# Sequence changes in a minibinder against Schistosoma signal recognition particle 9 kDa protein

The target was the signal recognition particle 9 kDa protein from Schistosoma.

Target sequence: MTNFNSWEEFAKAAEVLYLEDPSKCRMCTKYRHVDRKLVVKLTDNHTVLKYVTDMAQDIKKIEKLTTLLMRHMASKEK

Starting binder sequence: DEDEDEDEDEDEGGPPTDASVLRFIRRDTRRLRRLRRRYPHSAAYMKMFEYEAEGNPSFEEILRKLLQ

Backbone model:
């Protein structure tokens, strides 16, 4: 499991991992109400990438990454 | 010229709120459902994006209904 301290490093690694085999990747976004944190993980059953944030501004960044991955999924069906 | 309306969560560095997280998940799940309908072979990829919550039973119930 790799824990990132920077969103930029996490997002770069996540995109690289996803492009290697999109069908094997899973992304989980978990909200922890008690401490107001978001935990984002991306894994392909071998590598686990993890980023934890307590900054609301990262929500937009997570949304942008999720949108990017969704667009990659859609283009793969052709 | 207010720049706060594009950043509902603001740039002051505060933590995520229940409302902002729920809004994010609603948008993403709506997009995933649209993609699943338009691209039926991508149905397996719908499991790729999982959303979980813990620590607030009311929020967890709302999320459970949203993800049905």
């Amino acid at each position: 499991m790799t824990n990132f301290n920077s969103w930029e490093e996490f997002a770069k690694a996540a995109e690289v991992l996803y492009l290697e085999d999109p069908s094997k990747c899973r992304m989980c976004t978990k909200y922890r109400h008690v401490d107001r944190k978001l935990v984002v993980k991306l894994t392909d059953n071998h590598t686990v990438l993890k980023y934890v944030t307590d900054m609301a501004q990262d929500i937009k960044k997570i949304e942008k990454l999720t949108t990017l991955l969704m667009r990659h999924m859609a283009s793969k069906e052709k | 010229d207010e720049d706060e309306d594009e950043d509902e969560d603001e740039d002051e560095g505060g933590p995520p709120t229940d409302a902002s997280v729920l809004r994010f998940i609603r948008r993403d799940t709506r997009r995933l459902r649209r993609l699943r309908r338009r691209y039926p072979h991508s149905a397996a990829y719908m499991k790729m994006f999982e959303y979980e919550a813990e620590g607030n039973p009311s929020f967890e119930e709302i999320l459970r209904k949203l993800l049905q």

Binding was never measured, and every structure and outcome described here was a computational prediction.

## F24Y, F49W and E52L

The mutant carrying F24Y, F49W and E52L scored below the starting design, which remained the incumbent. In the binder's second helix, Y24 kept the contacts with target I59, I62 and E63 but lost T29. On the binder's strand, the bulkier W49 reached target Y18 and gave up M73, while L52 made the same contacts as the glutamate. The larger rings may have fitted less well, although no change was tested separately.

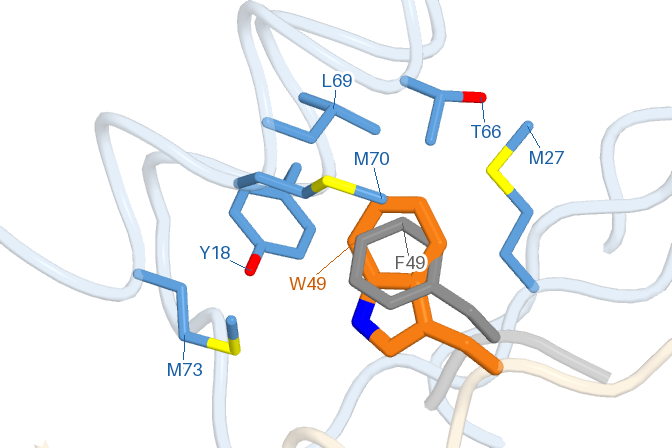
F49W among target Y18, M27, T66, L69, M70 and M73, with the old side chain gray, the new one orange and target residues blue. In every panel, a dashed line is a polar contact in that particular model; the description keeps to bonds found in a majority of the models.

## G14N and N56Y

Two loop changes, G14N and N56Y, together gave a predicted loss. Binder residue 14 still formed a backbone hydrogen bond with target A56, and residue 56 still lay against target H33. The larger side chains found no new partners, and the contacts did not explain the decline.

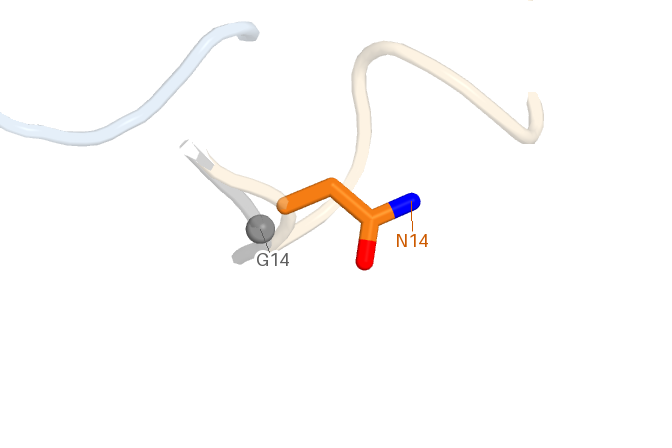
G14N, with no target residue near enough to be drawn.

## P16Q and F49L

With P16Q and F49L, the design was a poorer predicted binder than the incumbent. Binder Q16 left target R36, reached I59 and hydrogen-bonded to the backbone of T53 and D54. Binder F49 had rested on a largely hydrophobic patch of target M27, T66, L69, M70 and M73, whereas L49 only grazed M27 and T66. Thinner packing there, or a loop loosened by the removal of proline, may have outweighed the new bonds.

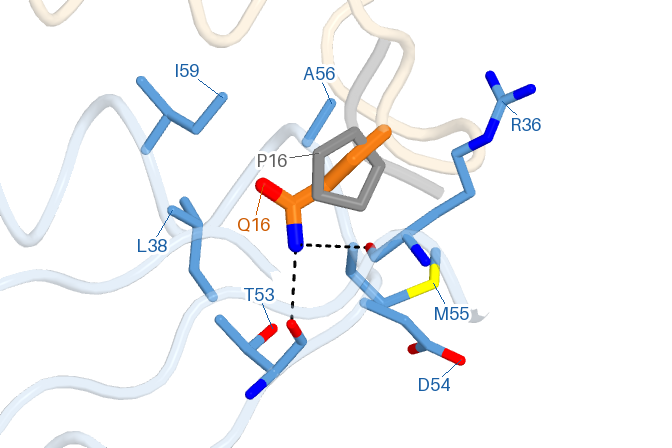
P16Q beside target R36, L38, T53, D54, M55, A56 and I59.

## D18E

The single change D18E, in the second helix, was superior by the score and was carried forward. The aspartate had hydrogen-bonded to target Y31 and H33 and formed a salt bridge with R36. Glutamate, one methylene longer, kept the H33 bond, lost the bridge and packed against Y31. Binder P16 also left target R36, gaining packing and a backbone hydrogen bond with Y31. A closer fit around that tyrosine plausibly repaid the lost charge pair.

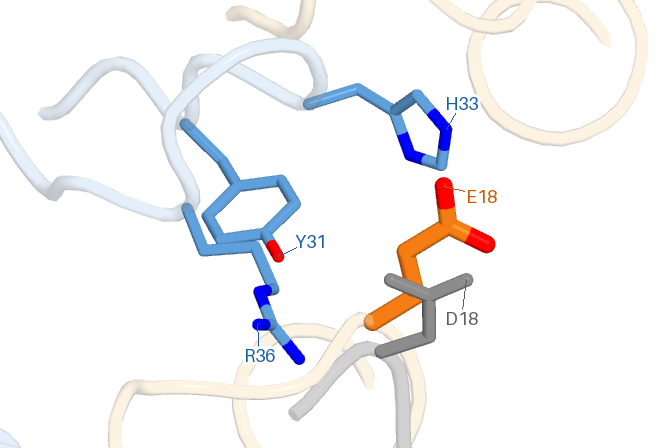
D18E with target Y31, H33 and R36.

## G14K and Y45K

Adding G14K and Y45K left the design about level with the D18E incumbent, and the pair was not kept. Binder K14 preserved the backbone bond to target A56. In the third helix, K45 lay against target S23 and M73, as the tyrosine had, and added a hydrogen bond to the S23 backbone, with no evident net benefit.

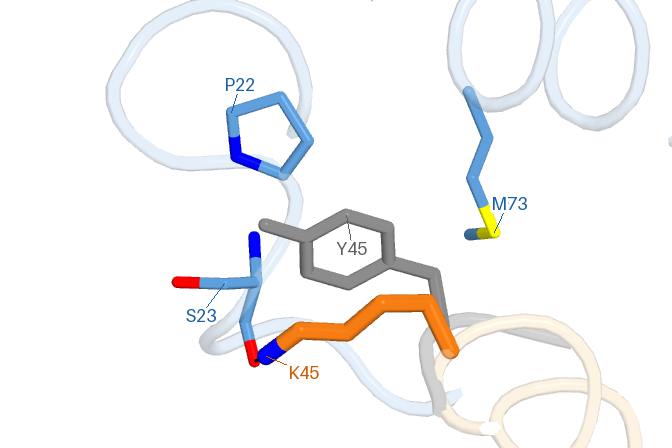
Y45K near target P22, S23 and M73.

## Y45K

On its own, Y45K also scored about the same as the incumbent, which stayed in place. The lysine lost target S23 but still touched M73, presumably through its aliphatic stem. An aromatic ring therefore seemed dispensable at binder position 45 in this background.

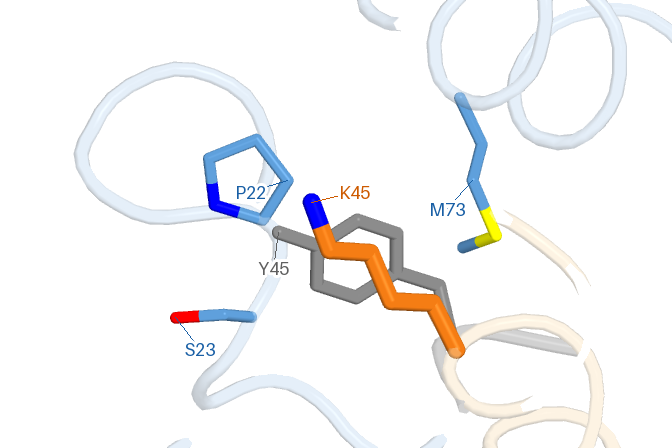
Y45K alongside target P22, S23 and M73.

## D28E, Y45K and F49L

Combining D28E, Y45K and F49L produced a better predicted binder, which became the incumbent with D18E retained. In the second helix, binder E28 kept the hydrogen bond to target T66 and shifted its packing from M70 to T66, while staying close to the like charge of E63. Binder K45 touched target M73. This time L49 sat against target M27, T66, M70 and M73, missing only L69 of the phenylalanine's partners.

Leucine had made much less contact when paired with P16Q, so its fit appeared to depend on the rest of the binder. Y45K had been neutral alone, but the gain could not be assigned to any one change.

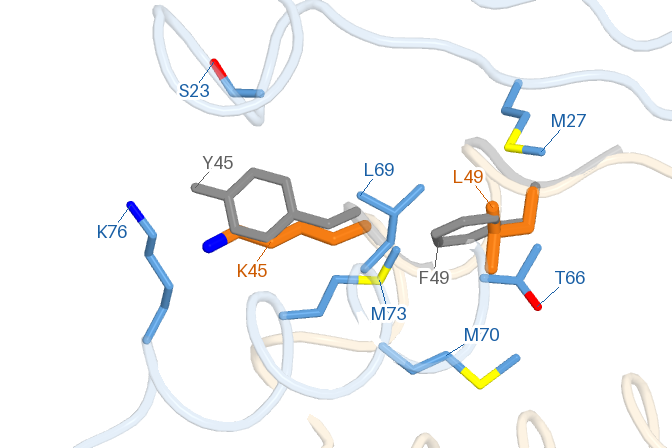
F49L and Y45K with target S23, M27, T66, L69, M70, M73 and K76.

## S42A and M46I

S42A and M46I, both in the third helix, brought a predicted gain and joined the incumbent. Binder S42 had hydrogen-bonded to target E77 and the backbone of M73, and alanine replaced those bonds with packing on M73. Binder I46 only brushed that methionine, which M46 had contacted more fully. Nearby, binder L35 gained target M73 and A74, and binder H41 bonded to the A74 backbone. Nonpolar packing may have suited this end of the target helix better than the serine's bonds, though the two changes were not separated.

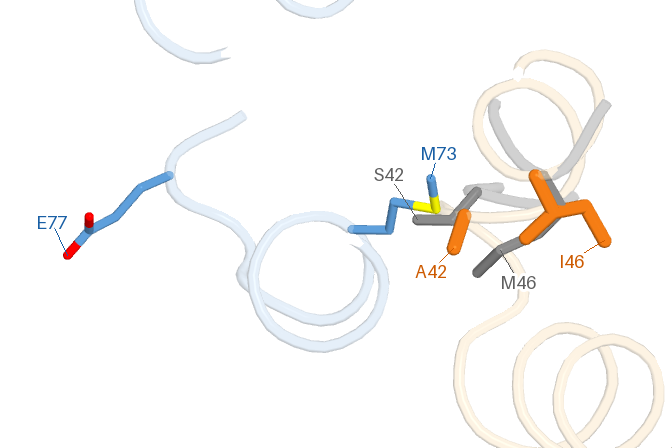
S42A and M46I next to target M73 and E77.

## I46A, M48P and E52M

The I46A, M48P and E52M mutant scored far below the incumbent. Binder M48 had packed against target Y18, C25, R26 and M73 and paired its backbone with M27. Proline lost that bond and barely reached R26 and M27. By contrast, binder A46 touched target M73, and M52 kept the glutamate's contacts. Proline, which restricts the backbone and has no amide hydrogen, was the likeliest cause, but it was not tested alone.

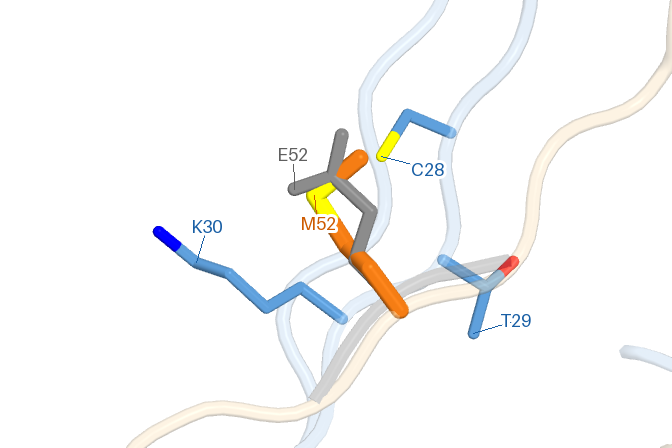
E52M beside target C28, T29 and K30.

## Y51L

Y51L, on the binder's strand, caused a large predicted loss. Leucine still touched target T29, so the local contact did not account for the result. Elsewhere, binder E28 lost its hydrogen bond to target T66, and binder R31 and L35 lost target M70 and M73, respectively. The tyrosine may have helped hold the binder's second helix in position against the target.

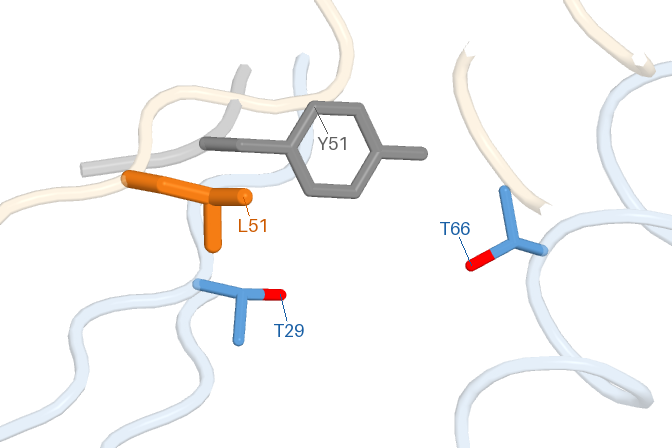
Y51L with target T29 and T66.

## K45Y and I46M

Restoring two starting residues through K45Y and I46M made a much poorer predicted binder. Binder Y45 added target S23 and K76 to its M73 contact, but M46 had no stable target partner, and binder M48 lost target R26. The earlier neutrality of Y45K pointed toward position 46, where isoleucine might have supported the binder's own packing. That comparison came from a different background, however, so the attribution was uncertain.

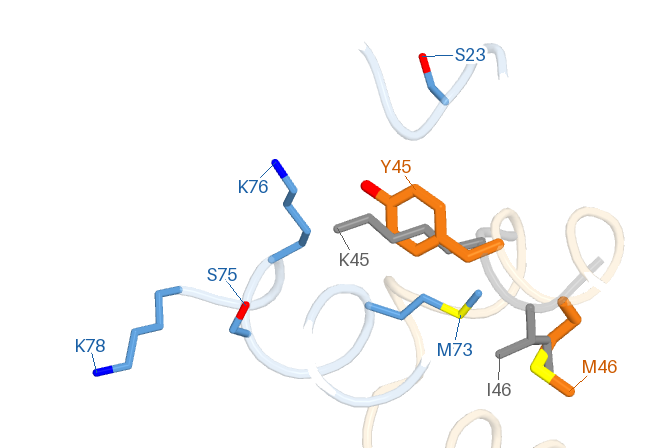
K45Y and I46M near target S23, M73, S75, K76 and K78.

## P16L and E50Y

The pair P16L and E50Y was far inferior by the score. Binder L16 gained target K37, T53 and I59 and a backbone bond with D54, but lost R36 and both the packing and the hydrogen bond with Y31. Binder Y50 preserved the strand pairing and added packing on target M27. As with P16Q, new loop contacts accompanied a poorer result, suggesting that proline's shape mattered, although both mutants carried a second change.

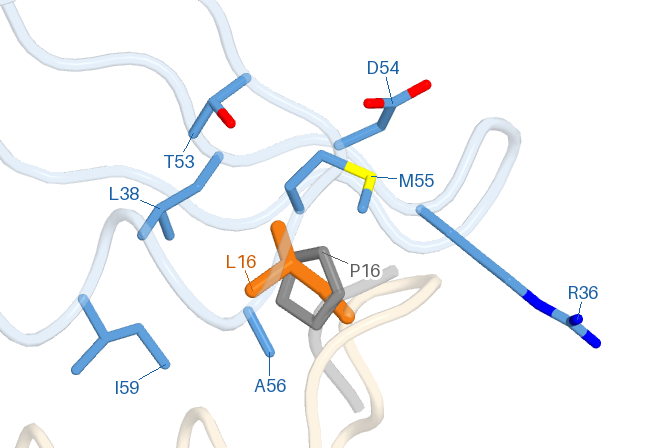
P16L among target R36, L38, T53, D54, M55, A56 and I59.

## E52D

Shortening a strand side chain with E52D put the design far below the incumbent. Aspartate kept the contact with target K30 and the backbone bond with Y31, but lost the packing on C28 and the backbone bond with T29. Binder L35 and H41 also came away from target A74. With the charge unchanged, aspartate's shorter reach and lower strand propensity were plausible causes. Leucine and methionine had both preserved this position's contacts, albeit in mutants that also lost ground.

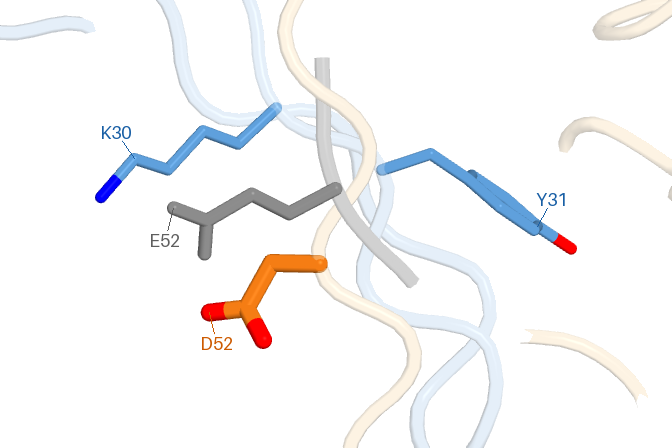
E52D with target K30 and Y31, the old binder overlaid on the new pose.

## E10N, Y39F and K45N

A predicted loss followed from E10N, Y39F and K45N. In the first helix, binder E10 had packed against target K60 and formed a salt bridge with it, whereas the neutral asparagine made no lasting contact. Binder F39 and N45 kept target A74 and M73, respectively. The missing charge pair was the most visible explanation, though the other changes could have contributed.

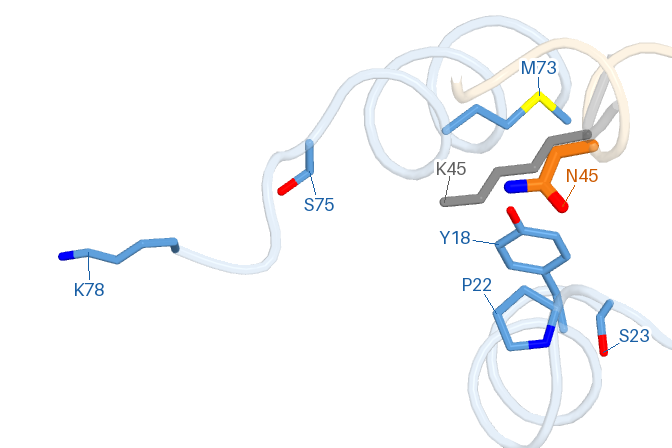
K45N with target Y18, P22, S23, M73, S75 and K78.

## F24A and L32F

Making F24A and L32F in the second helix yielded a far poorer predicted binder. The ring of binder F24 had covered target I59, I62 and E63, while alanine scarcely reached I59 and E63. Binder F32 kept target M70 and extended to T66, from which binder E28 was now detached. Uncovering the isoleucines, crowding the threonine, or both could have been responsible.

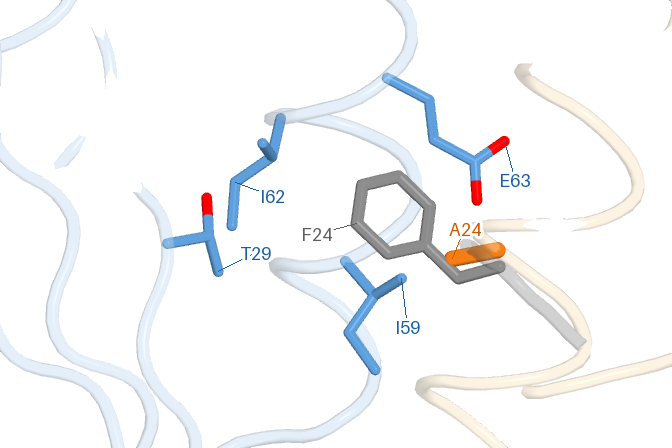
F24A facing target T29, I59, I62 and E63.

## E50P

By the score, the strand change E50P was greatly inferior to the incumbent. Binder E50 had formed backbone hydrogen bonds with target M27 and T29 and packed against C28. Proline lost the bonds and made only glancing contact with C28 and T29, while binder R31 and L35 shed packing on the target helix. Proline cannot donate a backbone hydrogen bond, which probably broke the pairing between the strands.

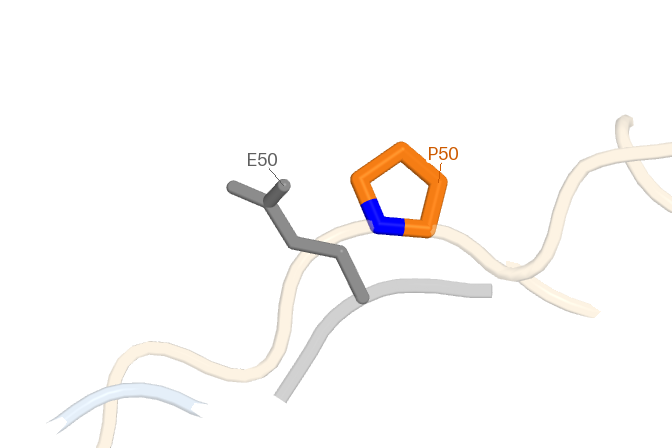
E50P, with the old binder overlaid on the new pose and no target residue close enough to be drawn.

## The final design: D18E, D28E, S42A, Y45K, M46I and F49L

The best design overall was the incumbent established by S42A and M46I. It scored far above the starting design, and its interface was predicted with confidence.

Final binder sequence: DEDEDEDEDEDEGGPPTEASVLRFIRRETRRLRRLRRRYPHAAAKIKMLEYEAEGNPSFEEILRKLLQ

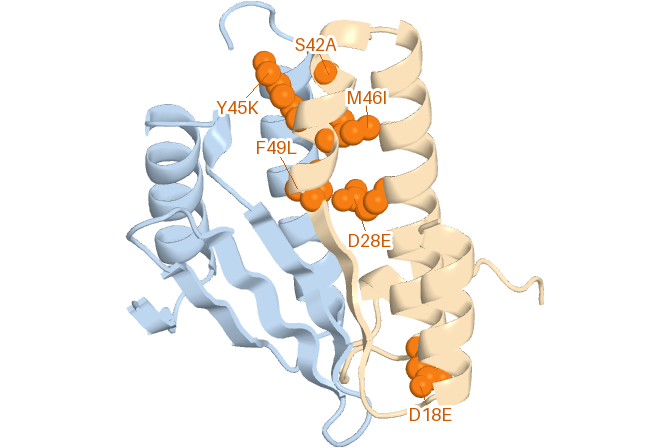
The whole final complex, with the target pale blue, the binder pale orange and side chains that differ from the start shown as orange spheres.

## What the predictions favored

The predictions favored a binder that paired its backbone with the target's strand, through binder positions 48, 50, 52 and 54 and target M27, T29, Y31 and H33. The best design had methionine at 48, glutamates at the other three and tyrosine at 51.

Alongside this pairing, they favored nonpolar cover for the target helix: an aromatic ring at binder 24 over target I59 and I62, leucines at binder 32, 35 and 49 around target M70 and M73, and alanine at binder 42 together with isoleucine at 46. Lysine and tyrosine were about equal at binder 45 when compared directly.

Around that core, the preferred binder placed P16 and E18 against target Y31, E28 at target T66, R27 and R31 opposite target E63, and E10 opposite target K60. The arginines were never varied, so their value was inferred from contacts alone.

The clearest things to avoid in the binder were proline at 50, leucine at 51 and aspartate at 52, each a large predicted loss by itself. Combined changes also argued, less directly, against proline at 48, replacing P16, truncating F24 or neutralizing E10.